The target is the Transcription regulator PadR N-terminal domain-containing protein, from bacteria.

Target sequence: MDYKQEPLTPAVFYILLALSIKERHGYDIMKQVEADSHGQVKMGPGTLYGSIKRMLDVGLIVEVDNIKDSRRKFYSLTKKGQKYLSAEIKRYSEVVNLAKNRKLLGVGNLDFGV

Starting antibody Fv, with VH and VL each numbered sequentially: VH: QVQLQESGPGLVKPSETLSLTCTVSGFSIKSDDWHWVRQAPGKGLEWLGVIDGSGRADYNTPFTSRLTISVDTSKNQFSLKLSSVTAADTAVYYCARGDHVRGLHWGQGTLVTVSS VL: EIVLTQSPDFQSVTPKEKVTITCRASQSVSERLHWYQQKPDQSPKLLIKFADDLDSGIPSRFSGSGSGTDFTLTINSLEAEDAATYYCQQNIFLPYTFGQGTKLEIK

Every effect reported here rests on a computer model's assessment of the interface, so structures and outcomes alike are predicted rather than measured.

## VL Phe50 to His

Problem: VL Phe50, in CDR-L2, rests against target Lys79 and hydrogen-bonds to it through its own backbone. Is a swap to His predicted to enhance affinity, reduce it or be neutral?

Solution: Neutral, so the starting design remains the running best. His50 keeps the backbone bond but loses the packing, and VL Arg32 stops touching target Val64. Neither lost contact seems to matter much.

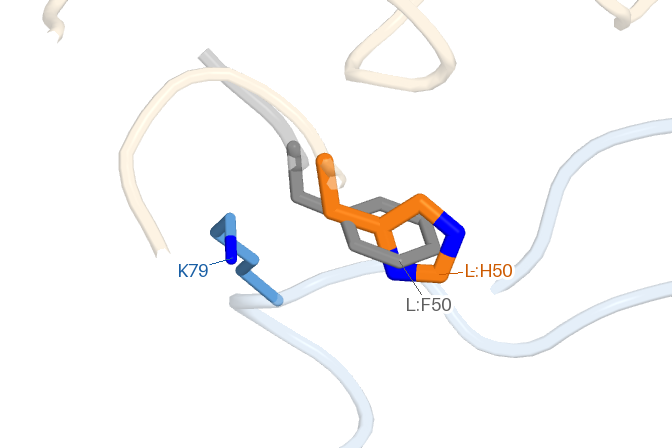
VL Phe50 to His beside target Lys79, with the old side chain gray, the new one orange and the target blue. Throughout, dashed lines are the polar contacts of just the one model drawn; a bond that most other predictions lack is treated as absent in the text.

## VH Val50 to Phe

Problem: VH Val50, in CDR-H2, sits against target Ile67. Does the Phe mutant show enhanced predicted affinity over the running best?

Solution: No, diminished. The model cannot place this mutant reliably, though a plausible reason is that the ring overfills a space that suits valine.

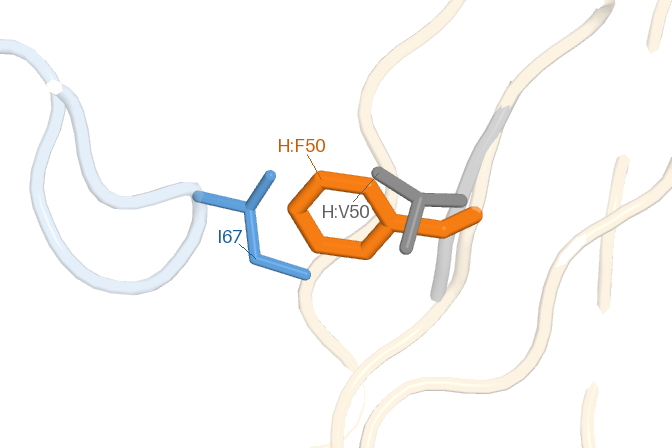
VH Val50 to Phe near target Ile67, with the mutant laid onto the earlier design's pose.

## VL Phe93 to Tyr

Problem: VL Phe93, in CDR-L3, lies against target Asp65. Is the Tyr mutant predicted to be a stronger binder?

Solution: No, it comes out weaker. Tyrosine adds only a hydroxyl, and without a dependable pose there are no contacts to explain the drop.

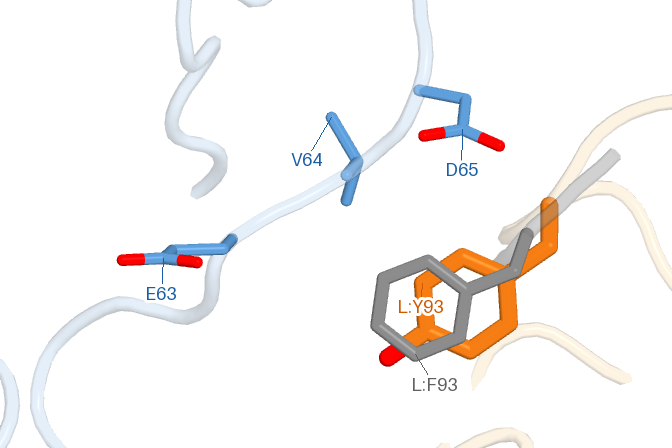
VL Phe93 to Tyr, with target Glu63, Val64 and Asp65.

## VH His100 to Arg

Problem: VH His100, in CDR-H3, touches target Glu23. Would an Arg mutant be preferred over the running best for engaging the target?

Solution: No, the running best is predicted to bind better. Arginine near a glutamate sounds attractive, but the pose is uncertain. The longer side chain may not fit at this point in the loop.

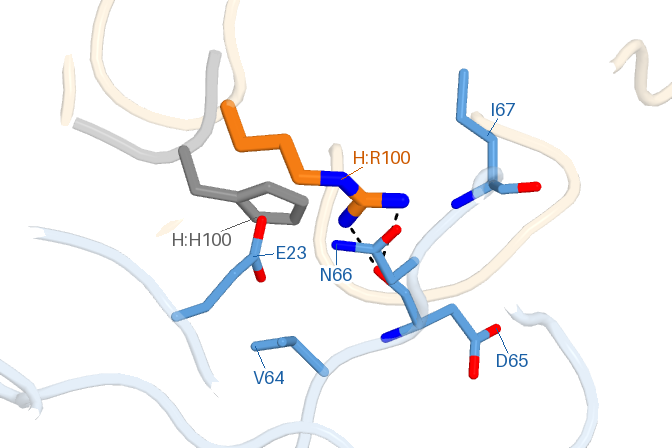
VH His100 to Arg, with target Glu23 and Val64 through Ile67.

## VL Phe50 to Trp

Problem: VL Phe50 meets target Lys79 through packing and a backbone hydrogen bond. Does a swap to Trp give better predicted affinity?

Solution: No, poorer, and the model settles on no clear arrangement. Since His is tolerated here, the larger double ring may be too bulky.

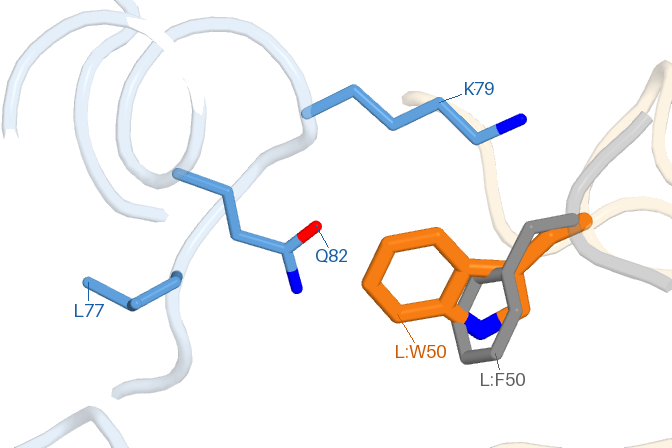
VL Phe50 to Trp, with target Leu77, Lys79 and Gln82.

## VL Phe93 to Ile

Problem: Quick question: does swapping VL Phe93, the ring against target Asp65, for Ile improve predicted binding?

Solution: No, predicted binding is worse, and the pose is unreliable. A branched hydrocarbon probably has little to offer this acidic stretch.

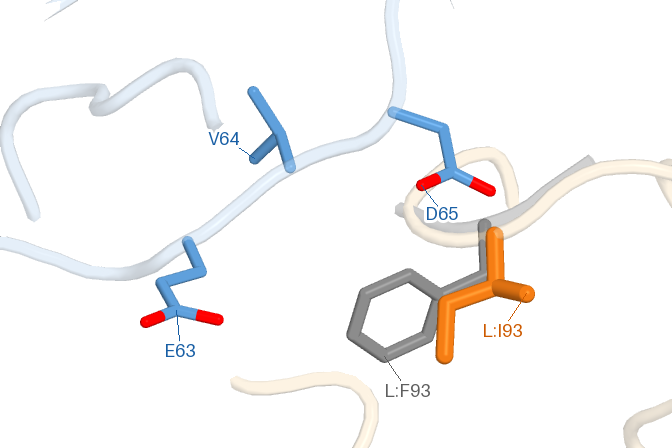
VL Phe93 to Ile, with target Glu63, Val64 and Asp65.

## VL Phe93 to Arg

Problem: VL Phe93, still resting on target Asp65, now becomes Arg. Would the model class this swap as affinity-enhancing, affinity-reducing or neutral?

Solution: Affinity-enhancing in the model, and it becomes the running best. Arg93 trades the Asp65 packing for a hydrogen bond to the backbone of target Glu63. A long, positive hydrogen-bond donor likely suits this acidic stretch better than Phe, Tyr or Ile.

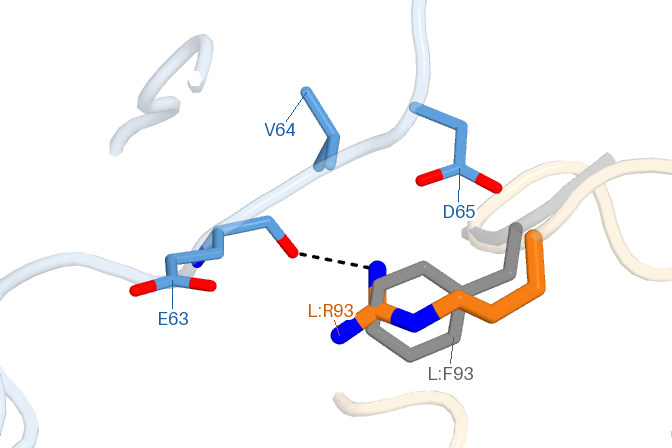
VL Phe93 to Arg, with target Glu63, Val64 and Asp65.

## VL Leu94 to Arg

Problem: Next door, VL Leu94 nestles against target Asp65 and Ile67, and its backbone hydrogen-bonds to Asp65. Does the Arg mutant show enhanced computed affinity?

Solution: No, greatly diminished, with no trustworthy pose. A charged side chain is probably a poor substitute for leucine against the hydrophobic Ile67.

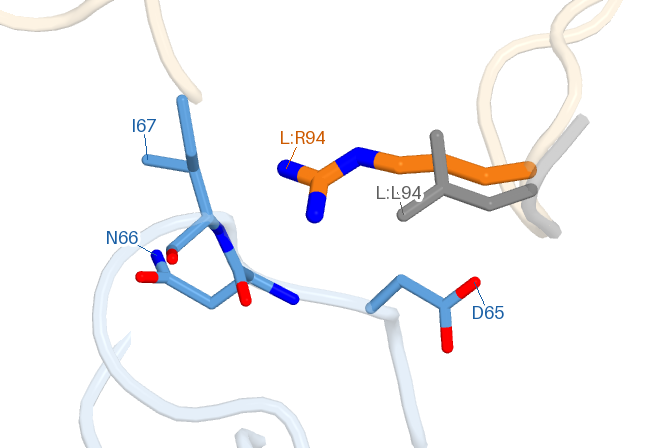
VL Leu94 to Arg, with target Asp65, Asn66 and Ile67.

## VH Arg56 to Val

Problem: VH Arg56, in CDR-H2, lies along target Lys68 and hydrogen-bonds to that residue's backbone. Is the Val mutant expected to bind more strongly?

Solution: No, about as well, so Arg stays. Val56 gives up Lys68 and touches target Ile67 instead, apparently an even trade.

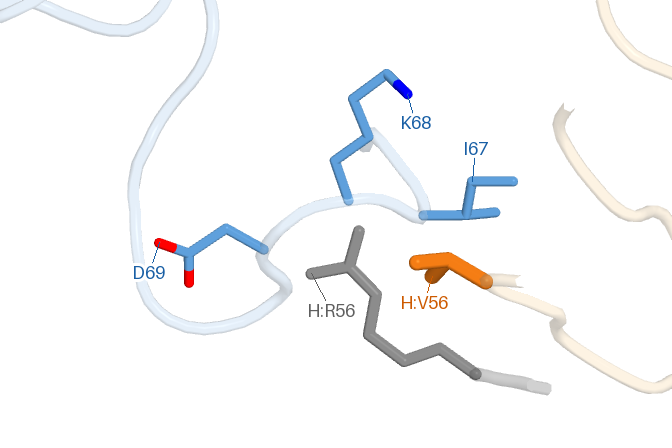
VH Arg56 to Val, with target Ile67, Lys68 and Asp69.

## VH His100 to Pro

Problem: In the running best, VH His100 touches target Lys22 and Glu23. Would a Pro mutant be preferred for engaging the target?

Solution: No, neither is predicted to bind better, and His stays. Pro100 keeps only the Glu23 contact, suggesting that Lys22 adds little and that a compact residue fits where Arg may not.

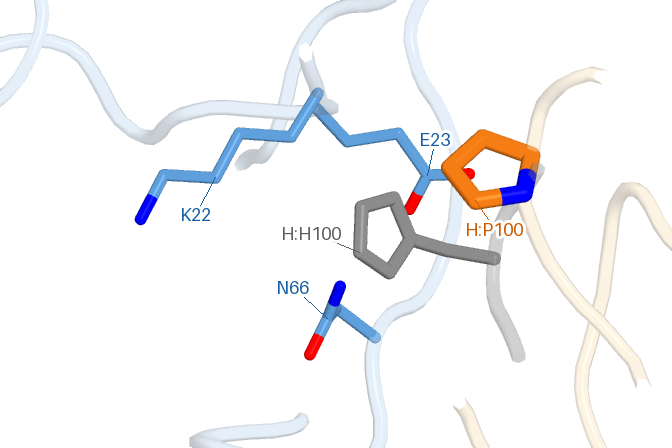
VH His100 to Pro, with target Lys22, Glu23 and Asn66.

## VH Val101 to Lys

Problem: VH Val101, in CDR-H3, only grazes target Ile21. Does a swap to Lys give better predicted affinity than the running best has?

Solution: Yes, better, and the swap is carried forward. Lys101 lies against target Glu23, forms a salt bridge with it and hydrogen-bonds to the backbone of target Asp65. Meanwhile, VH His100 loses its contacts with target Lys22 and Glu23, and VL Arg32 loses a salt bridge to Glu23. Lysine's reach and charge seem to more than repay those losses.

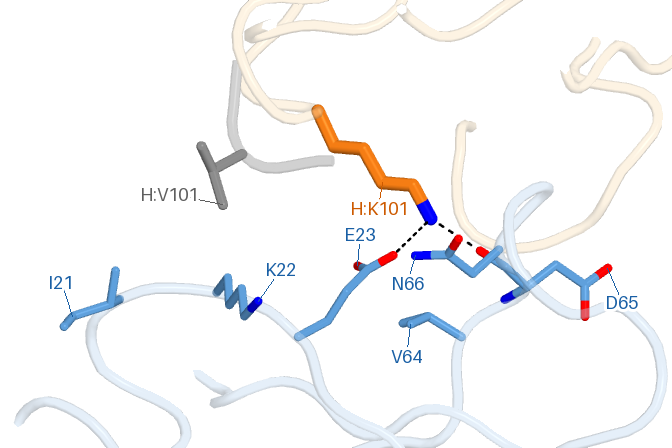
VH Val101 to Lys, with target residues including Ile21, Glu23 and Asp65.

## VH Asp58 to Ala

Problem: VH Asp58, in CDR-H2, now just brushes target Ile67. Does a swap to Ala make predicted binding go up?

Solution: No, it stays about the same, and Asp is retained. Ala58 does settle against Ile67, but one methyl group probably adds too little to matter.

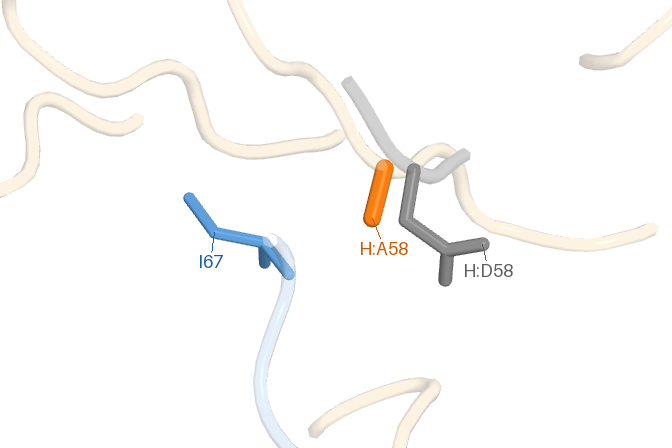
VH Asp58 to Ala beside target Ile67.

## VL Tyr96 to Ala

Problem: VL Tyr96, in CDR-L3, makes only glancing contact with target Asp65. Is a swap to Ala predicted to enhance affinity, reduce it or leave it alone?

Solution: Predicted affinity is reduced. Ala96 has no consistent target contact, and VH Arg56 loses its bond to the backbone of target Lys68. The tyrosine may support the surrounding loops, which would make it more useful than its direct contact suggests.

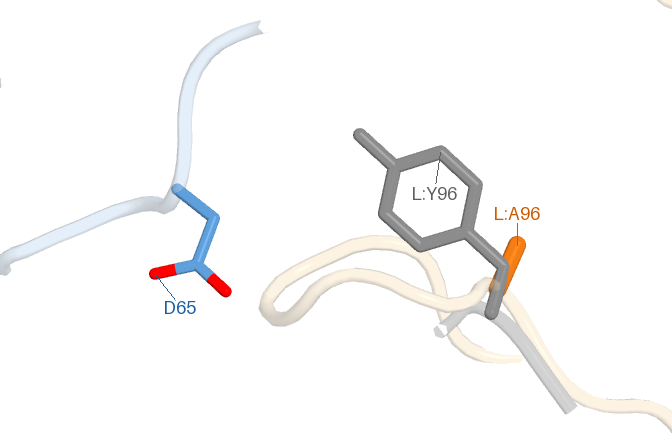
VL Tyr96 to Ala beside target Asp65.

## VL Asp53 to Glu

Problem: VL Asp53, in CDR-L2, forms a salt bridge with target Lys79. Does the Glu mutant show enhanced modelled affinity?

Solution: No, comparable, so Asp stays. Glu53 makes the same salt bridge, suggesting that the flexible lysine accommodates either length of acid.

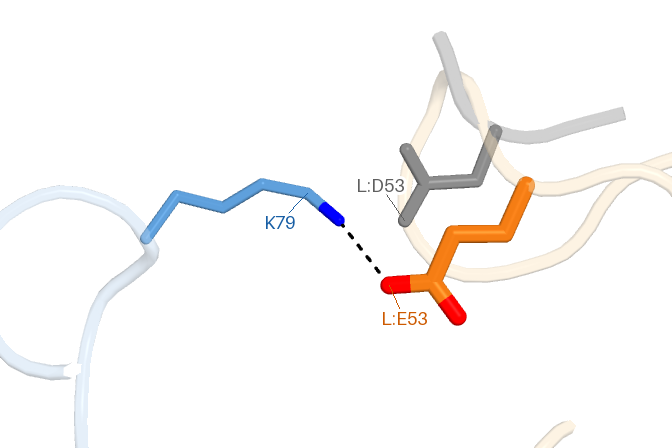
VL Asp53 to Glu beside target Lys79.

## VH Arg56 to Ser

Problem: VH Arg56 still leans on target Lys68 and bonds to its backbone. Is the Ser mutant predicted to be a stronger binder?

Solution: Yes, stronger, making it the running best. Ser56 loses the backbone bond but touches both target Ile67 and Lys68. That lysine also gains a salt bridge with VH Asp52 and a hydrogen bond with VH Ser54. Removing the positive charge is unlikely to be the whole story, since Val does that without a gain. A smaller, polar residue probably lets Lys68 settle among these partners.

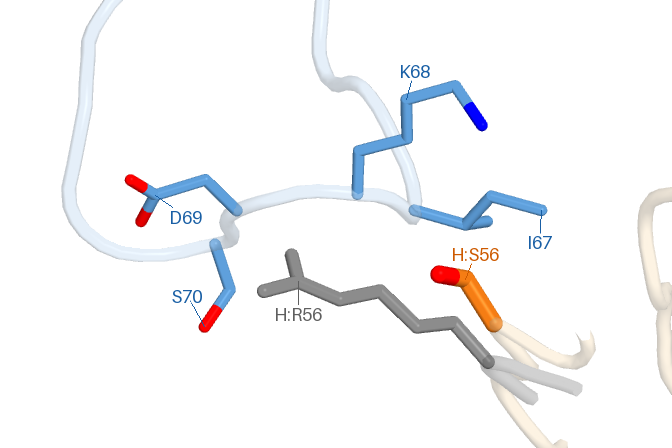
VH Arg56 to Ser, with target Ile67 through Ser70.

## VL Leu94 to Val

Problem: VL Leu94 contacts target Asp65 and Ile67, with its backbone bonded to Asp65. Would a Val mutant be preferred over the running best?

Solution: No, the running best is predicted to bind far better. Val94 keeps the backbone bond but loses both packing contacts. VH Ser54 also lets go of target Lys68, and VH Ser56 of Ile67. Together with the Arg mutant, this suggests the position needs both hydrophobicity and leucine's reach.

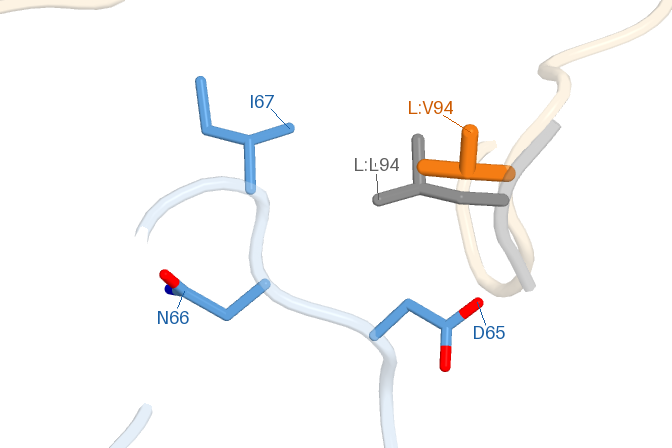
VL Leu94 to Val, with target Asp65, Asn66 and Ile67.

## What the predictions favor

The best design overall carries VL Phe93 to Arg, VH Val101 to Lys and VH Arg56 to Ser. It ranks far above the start, and its predicted interface is moderately confident.

Final sequence: VH: QVQLQESGPGLVKPSETLSLTCTVSGFSIKSDDWHWVRQAPGKGLEWLGVIDGSGSADYNTPFTSRLTISVDTSKNQFSLKLSSVTAADTAVYYCARGDHKRGLHWGQGTLVTVSS VL: EIVLTQSPDFQSVTPKEKVTITCRASQSVSERLHWYQQKPDQSPKLLIKFADDLDSGIPSRFSGSGSGTDFTLTINSLEAEDAATYYCQQNIRLPYTFGQGTKLEIK

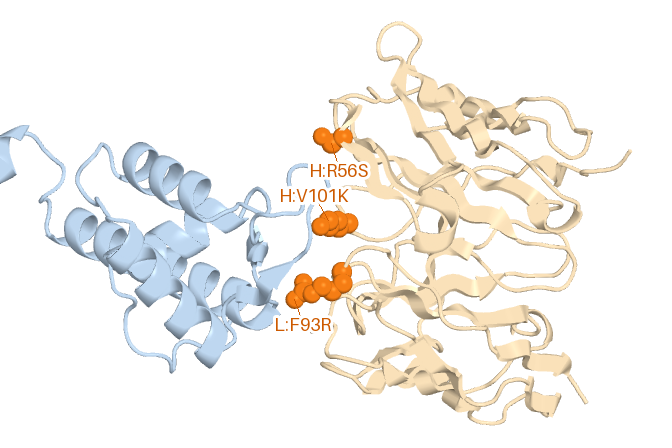
The whole final complex, with the target pale blue, the binder pale orange and side chains that differ from the start as orange spheres.

The predictions favor long, positive side chains facing the target's acidic residues: VL Arg93 at the Glu63 backbone, and VH Lys101 at Glu23 and the Asp65 backbone. The target's lysines call for acidic and polar partners. VL Asp52 and Asp53 pair with Lys79, while VH Asp52 and Ser54 hold Lys68 beside a small serine at VH 56.

Target Ile67 is best served by well-fitted aliphatic side chains, VL Leu94 and VH Val50, while the backbones of VL Ile92 and Leu94 anchor target Asp65. VL Tyr96 is worth keeping despite its light contact.

Above all, the predictions argue against shortening VL Leu94 or making it charged. They also disfavor extra bulk at position 50 of either chain, Tyr or Ile at VL 93, and Arg at VH 100, a reminder that positive charge seems to help only where it is well placed.